# Mutating a minibinder against a Streptomyces endonuclease domain-containing protein

Target, a Streptomyces endonuclease domain-containing protein (possibly a single domain of it): MTAPACHSWPYLRAVPLPGQDPVDLLVTWQANRCAACGHPSPGDLVADHCHQSGLLRGLLCGICNTVEGTAPPRHPRWLHYRTLTPALILGVHLRYNRAVRRRLSAALAHPVPHGSPA

Starting binder: MSEEEIEKLIEEFIEMLKQGVSDEEIKSRLRAVGIDADIIDMLFDELEKIPDPKSRQGLLRIVLEVQVAKLAEQ

Computed backbone of the complex, before any changes:
Amino acid sequence: MTAPACHSWPYLRAVPLPGQDPVDLLVTWQANRCAACGHPSPGDLVADHCHQSGLLRGLLCGICNTVEGTAPPRHPRWLHYRTLTPALILGVHLRYNRAVRRRLSAALAHPVPHGSPA
Amino acid sequence: MSEEEIEKLIEEFIEMLKQGVSDEEIKSRLRAVGIDADIIDMLFDELEKIPDPKSRQGLLRIVLEVQVAKLAEQ
């Protein structure tokens, strides 16, 4: 079975619970899977963000992050990813700054248990 | 390169992976078509983490869709 991109993962309505950290929500939902290729990459996921808005999009493995950044602007796969990222799916609206990077690093090291998307 | 020629080239690499062609030979062929060595190294580092054959084929396709299209734009 091929592990498809995150836009085809089972979707739960992602309303953060009271007190839930949106970084923990995203990290738990992705469950160490790259949002583009769908495969586990524990310890190796990197944050992807929109350079125009500064907003966090999701977590990608190294090769997918590189490929996303160099893809032709109208490439159908990457256009689709950019319009339905993990952040958009989950309603997470975070500017990617030093504080968010530190929170992501901490959350990836100690993920909070949650139902896995599958 | 046309869209069809790009797809044919990608399918050739996917078939090499399916047939169990060695990583060394696949890397050599990727270099020969002009894909950057750093991209090839990153791709195979990630492929090592993926035991499922369909999943390995999927990642290879994702990467080649961009890399071959870039070559066609030169």
């Amino acid at each position: 079975m091929t592990a498809p991109a995150c836009h085809s993962w089972p979707y739960l309505r992602a309303v953060p619970l009271p007190g839930q950290d949106p970084v923990d929500l995203l990290v738990t939902w992705q469950a160490n899977r790259c949002a583009a290729c769908g495969h586990p990459s524990p310890g190796d996921l990197v944050a992807d963000h929109c350079h125009q808005s500064g907003l966090l999009r999701g977590l990608l493995c190294g090769i997918c992050n590189t490929v996303e950044g160099t893809a032709p602007p109208r490439h159908p796969r990457w256009l689709h990813y950019r319009t339905l990222t993990p952040a958009l799916i989950l309603g997470v609206h975070l500017r990617y700054n030093r504080a968010v990077r530190r929170r992501l690093s901490a959350a990836l090291a100690h993920p909070v248990p949650h139902g896995s998307p599958a | 390169m046309s869209e069809e020629e790009i797809e044919k080239l990608i399918e050739e690499f996917i078939e090499m992976l399916k047939q169990g062609v060695s990583d060394e030979e696949i890397k050599s062929r990727l270099r020969a078509v002009g894909i950057d060595a750093d991209i090839i190294d990153m791709l195979f580092d990630e492929l090592e983490k993926i035991p499922d054959p369909k999943s390995r084929q999927g990642l290879l396709r994702i990467v080649l869709e961009v890399q071959v299209a870039k070559l066609a734009e030169q």

All structures and binding outcomes described here were computed, not measured.

## Helix 3 and neighbouring contacts

Round 1 tested p.Glu46Phe, in binder helix 3, where the glutamate hydrogen-bonded to target Ser41 and packed against target Cys61 and Ile63. The modelled interaction became much weaker, and no reliable binding pose emerged. Phenylalanine's side chain cannot make that hydrogen bond, and its ring may have fitted poorly.

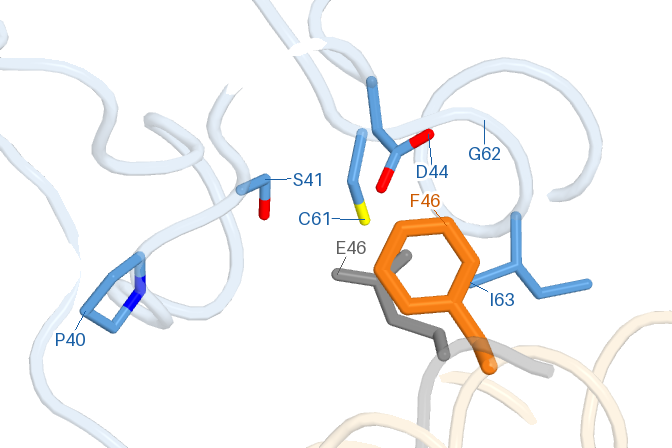
The p.Glu46Phe site near target Ser41, Cys61 and Ile63, with the old side chain gray, the new one orange and target residues blue. Throughout, dashed lines are the polar contacts of just the one model drawn; the description keeps to bonds found in a majority of the models.

Round 2 combined p.Leu43Phe + p.Glu65Asp. Leu43 grazed target Ile63, while Glu65, in helix 4, lay against target His75 and formed a salt bridge with target Arg77. Predicted binding weakened sharply, leaving the pose uncertain. The shorter aspartate may have fallen short of the arginine, though the added ring could equally have been responsible.

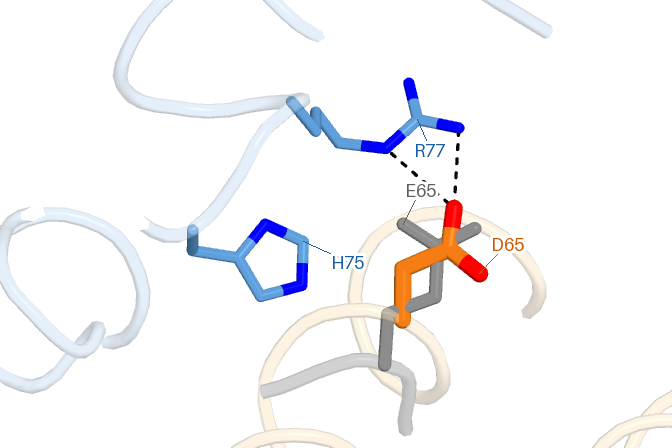
The p.Glu65Asp site with target His75 and Arg77.

In round 3, p.Ile50Gln + p.Ala69Ile changed a loop residue resting on target His39 and a helix 4 residue just brushing target Pro72. The modelled interaction was far weaker. The binder could not be placed confidently, perhaps through lost nonpolar packing or crowding near the proline.

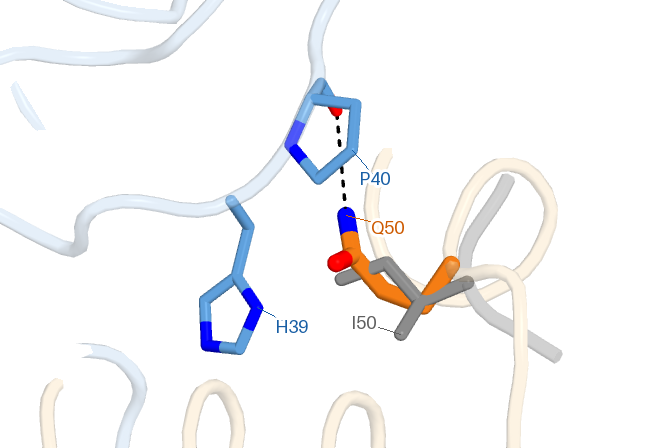
The p.Ile50Gln site with target His39 and Pro40.

Round 4 tried p.Glu46Tyr at the glutamate touching target Ser41, Cys61 and Ile63. The computed interaction weakened greatly, with no dependable pose. Adding a hydroxyl to the ring offered no rescue, suggesting that the site favored glutamate's charge or slender shape.

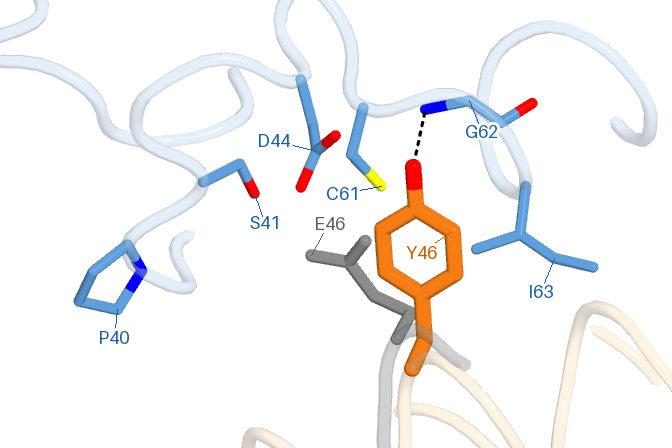
The p.Glu46Tyr site with target Ser41, Cys61 and Ile63.

Round 5 paired p.Lys49Ala + p.Ala69Val. Lys49 hydrogen-bonded to target Ser41 and formed a salt bridge with target Asp44; Ala69 barely reached target Pro72. A much weaker modelled interaction followed, without a settled pose. Alanine could supply neither of lysine's bonds, a plausible cause, although extra bulk at binder position 69 remained another.

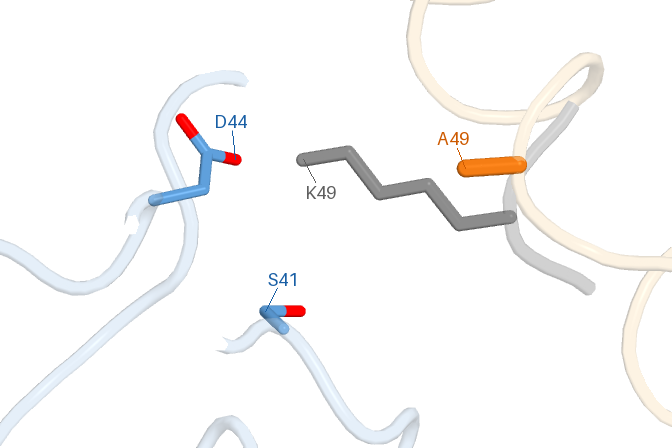
The p.Lys49Ala site with target Ser41 and Asp44.

## Around target Ile63, Thr66 and Thr70

Round 6 introduced p.Leu43Ile + p.Lys70Tyr, replacing residues that skimmed target Ile63 and packed against target Thr70, respectively. The predicted interaction came out far weaker and its geometry unresolved. Isoleucine branches close to the backbone and tyrosine is stiffer than lysine, so either might have disturbed the fit.

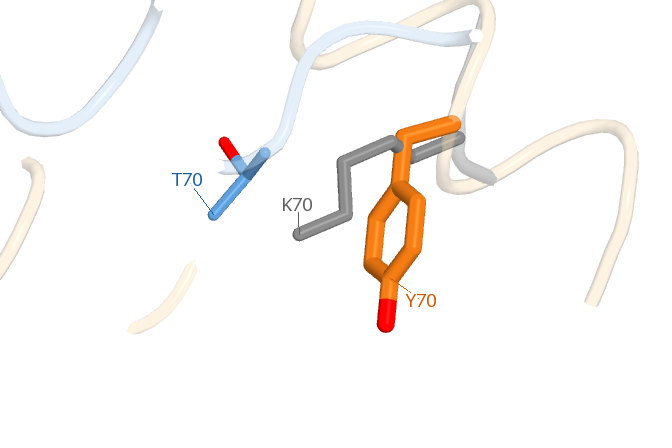
The p.Lys70Tyr variant overlaid on the earlier pose, beside target Thr70.

Round 7 brought p.Ile39Phe + p.Ile50Val. Binder Ile39 lightly touched target Ile63 and Thr66, and Ile50 leaned on target His39. Modelled binding was greatly weakened, and no convincing pose remained. Crowding by the ring or reduced packing by the smaller valine could have explained it.

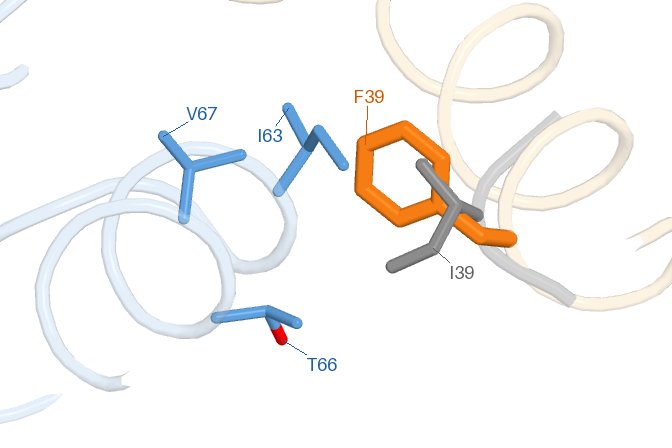
The p.Ile39Phe variant overlaid on the earlier pose, near target Ile63, Thr66 and Val67.

Round 8 made p.Ser2Thr + p.Met42Gln. Ser2 had no persistent target contact, whereas Met42, in helix 3, packed against target Gly62 and Ile63. The modelled interaction grew stronger, and this design became the incumbent. Gln42 still lay against Ile63 and added a hydrogen bond to target Thr66, while binder Thr2 remained without a steady partner. Glutamine offers similar length with a polar tip, making it the likelier contributor, though it was never tested alone.

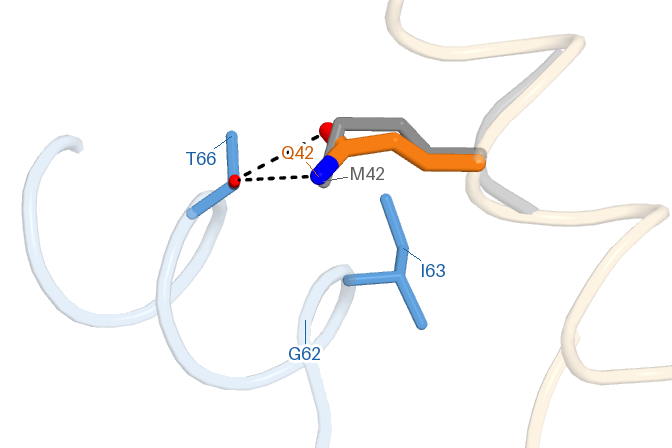
The p.Met42Gln site with target Gly62, Ile63 and Thr66.

## Helix 4 and the target's Cys37 loop

Round 9 applied p.Gly58Asn to a helix 4 residue that scarcely touched target Thr2. This strengthened the predicted interaction and was carried forward. Asn58 packed against that threonine, probably reaching across a gap that glycine had left open. Asparagine may also have steadied the helix relative to flexible glycine.

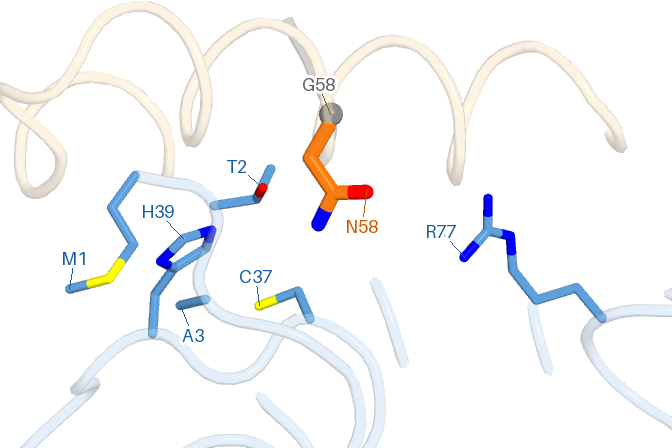
The p.Gly58Asn site with target Thr2, Cys37 and His39.

Round 10 tested p.Leu43Ala + p.Leu59Arg. In the incumbent, both leucines packed against target Ile63, and Leu59 also met target Cys37. The modelled interaction weakened drastically, with no trustworthy pose. Shrinking one leucine and putting a charge in place of the other probably disrupted a shared hydrophobic patch.

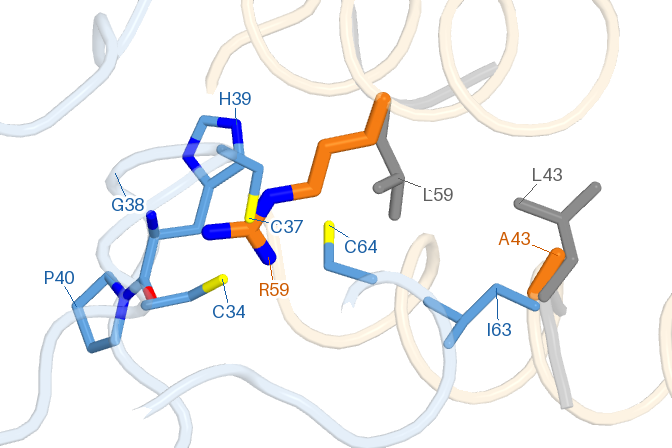
The p.Leu43Ala + p.Leu59Arg variant overlaid on the earlier pose, near target Cys37 and Ile63.

Round 11 joined p.Glu46Gln + p.Ser55Asn. Glu46 contacted target Ser41, Cys61 and Ile63, and Ser55 made a backbone hydrogen bond with target His39. Here the computed interaction was much weaker. Gln46 kept the glutamate's contacts, but Asn55 only grazed His39, and binder Lys49 lost its salt bridge to target Asp44. Glutamate's charge may have helped position that lysine, or the larger asparagine may have shifted this edge of the interface.

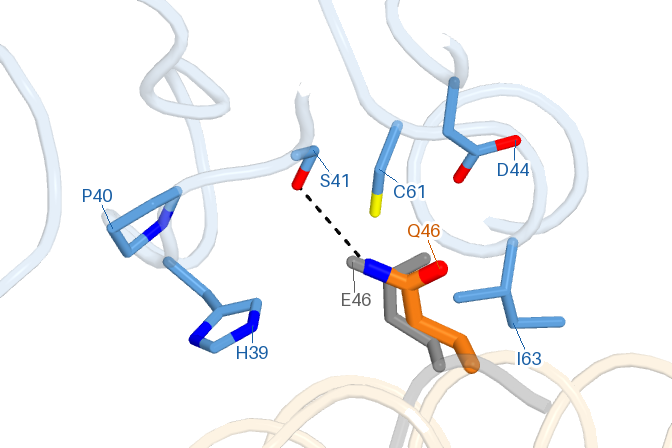
The p.Glu46Gln site with target Ser41, Asp44, Cys61 and Ile63.

## Facing target Arg77

In round 12, p.Ile62Ala + p.Lys70Thr shortened the residue lying against target Cys37 and Arg77 and the one against target Thr70. Predicted binding became far weaker, and the pose was unreliable. Alanine probably left a hollow, although the loss of lysine's reach could also have mattered.

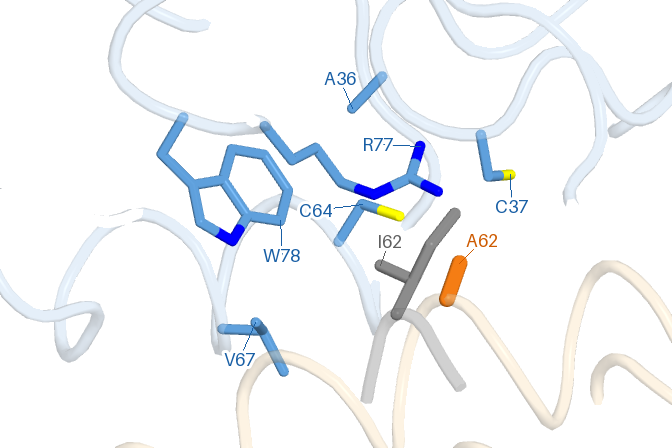
The p.Ile62Ala site with target Cys37, Val67, Arg77 and Trp78.

Round 13 examined p.Glu65Ser, replacing the partner of target His75 and Arg77. The result was a much weaker modelled interaction with no clear pose. Serine is short and neutral; together with the earlier aspartate variant, this suggested a need for both charge and reach.

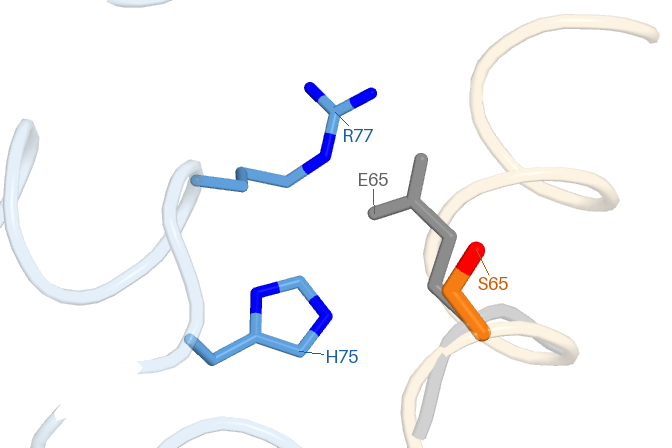
The p.Glu65Ser variant overlaid on the earlier pose, beside target His75 and Arg77.

Round 14 tried p.Ile62Asp at the isoleucine packed against target Cys37 and Arg77. The predicted interaction weakened severely, and no pose was credible. Despite the nearby arginine, this site apparently wanted nonpolar bulk, which neither aspartate nor alanine supplied. Burying a carboxylate would also have been costly.

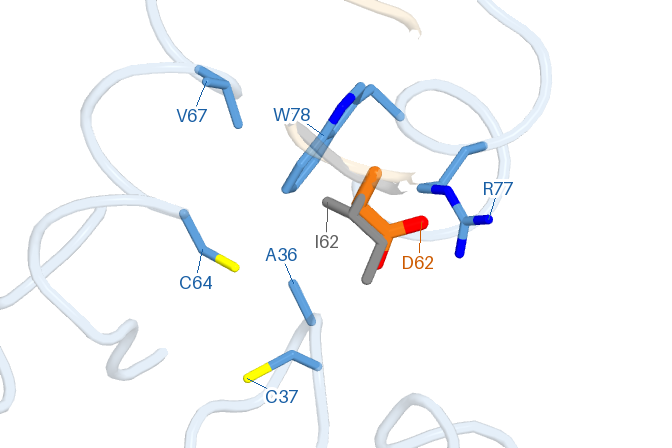
The p.Ile62Asp site with target Cys37, Val67, Arg77 and Trp78.

## Along helix 4

Round 15 combined p.Ser55Gly + p.Gln67Glu. Ser55 had its backbone hydrogen bond with target His39, and Gln67 brushed target Val67 and Thr70. The modelled interaction got stronger, making this the new incumbent. Both new residues kept those contacts, while binder Gln42 lost a hydrogen bond to the backbone of target Gly62, and binder Val63 stopped packing against target Val67. The contacts did not explain the gain, and neither mutation could be credited separately.

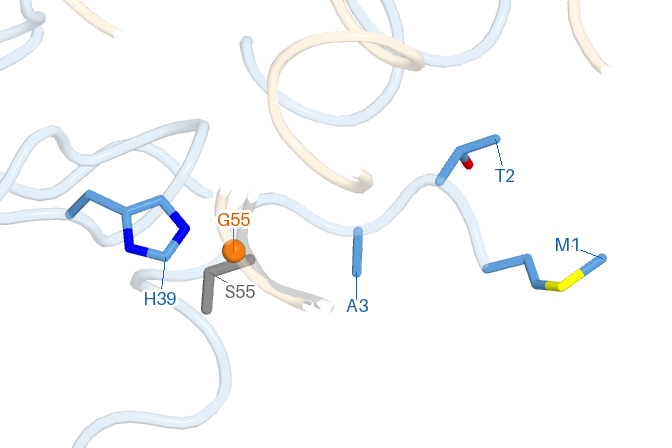
The p.Ser55Gly site with target Thr2 and His39.

Round 16 made p.Glu65Gln + p.Lys70Ser. Glu65 engaged target His75 and Arg77, and Lys70 now both packed against and hydrogen-bonded to target Thr70. Computed binding was far weaker, with the binder's placement uncertain. Glutamine retained length without charge, consistent with a need for the salt bridge, but the shortening at position 70 confounded that reading.

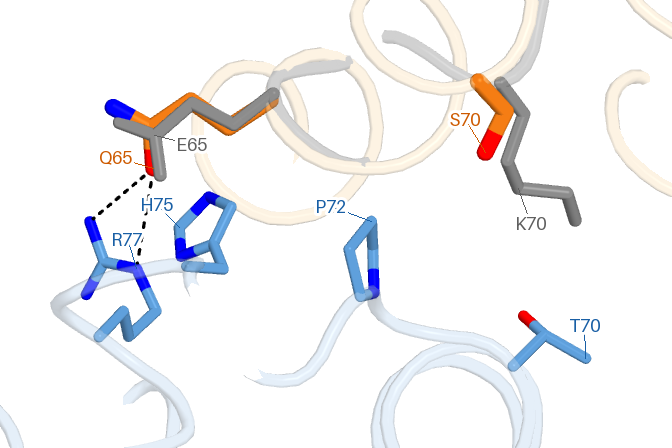
The p.Glu65Gln + p.Lys70Ser sites with target Thr70, His75 and Arg77.

Round 17 tested p.Leu59Phe, at the leucine resting on target Cys37 and Ile63. The modelled interaction weakened greatly and yielded no reliable pose. Since phenylalanine is also hydrophobic, the site probably depended on leucine's size and shape.

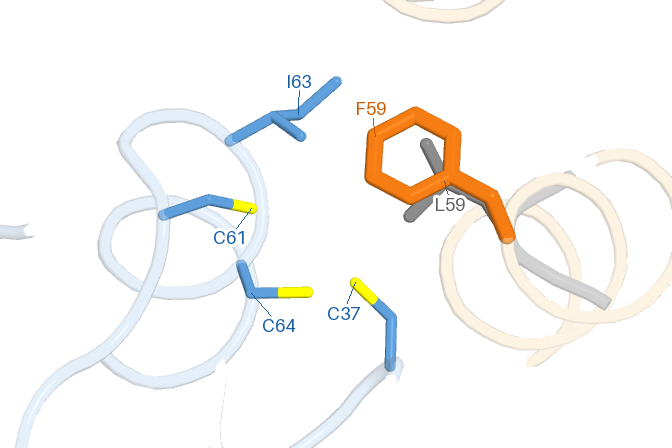
The p.Leu59Phe site with target Cys37, Cys61, Ile63 and Cys64.

Round 18 paired p.Glu46Leu + p.Leu59Phe, changing the contacts with target Ser41 and Cys61 on one hand, Cys37 on the other, and Ile63 on both. Again the predicted interaction was much weaker, without a dependable pose. Phe59 had been enough to cause this alone, so the round showed only that Leu46 did not compensate.

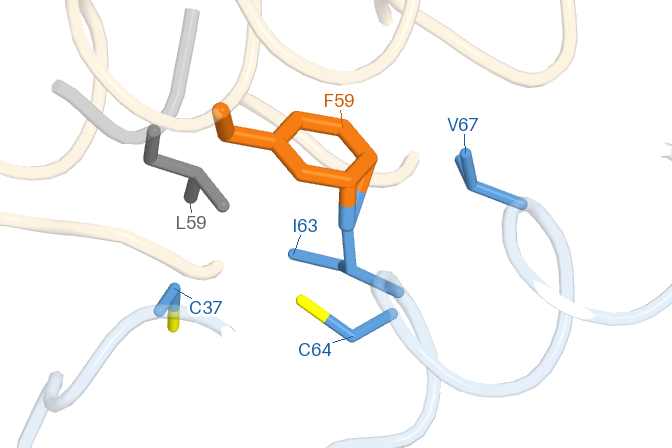
The p.Leu59Phe site with target Cys37, Ile63, Cys64 and Val67.

## The resulting interface

The best design came from round 15 and carried p.Ser2Thr + p.Met42Gln + p.Ser55Gly + p.Gly58Asn + p.Gln67Glu. Its modelled interaction was much stronger than the starting binder's, and its interface was predicted confidently.

Final binder: MTEEEIEKLIEEFIEMLKQGVSDEEIKSRLRAVGIDADIIDQLFDELEKIPDPKGRQNLLRIVLEVEVAKLAEQ

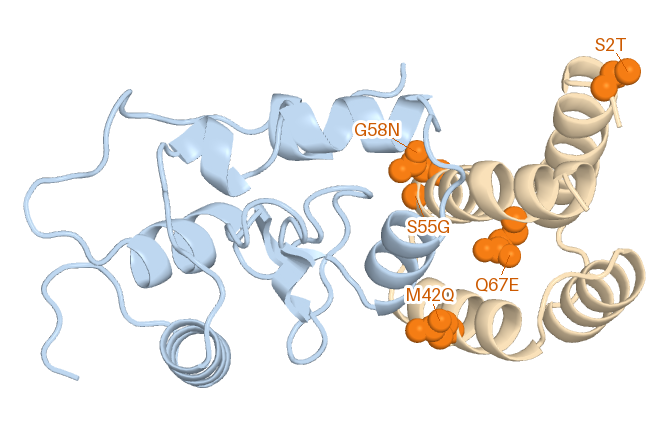
The final complex, with the target pale blue, the binder pale orange and side chains differing from the start shown as orange spheres.

The predictions favored a nonpolar centre on helix 4: binder Leu59, Ile62, Val63 and Val66, together covering target Cys37, Ile63, Val67, Ala71 and part of Arg77. Around it they favored long charged side chains, with binder Glu46 reaching target Ser41, Lys49 reaching Asp44, and Glu65 reaching Arg77.

The preferred design also placed binder amides at Gln42 and Asn58, which in the final model hydrogen-bonded to target Thr66 and the Cys37 backbone, respectively. Binder Ile50 and Gly55 met target His39, and binder Lys70 met target Thr70.

The clearest things to avoid, each tested alone, were aromatic rings at binder positions 46 and 59, an acid at 62, and a short neutral residue at 65. Changes at 39, 43, 49, 50, 69 and 70 were disfavored only in pairs, so the predictions support keeping those residues with less certainty.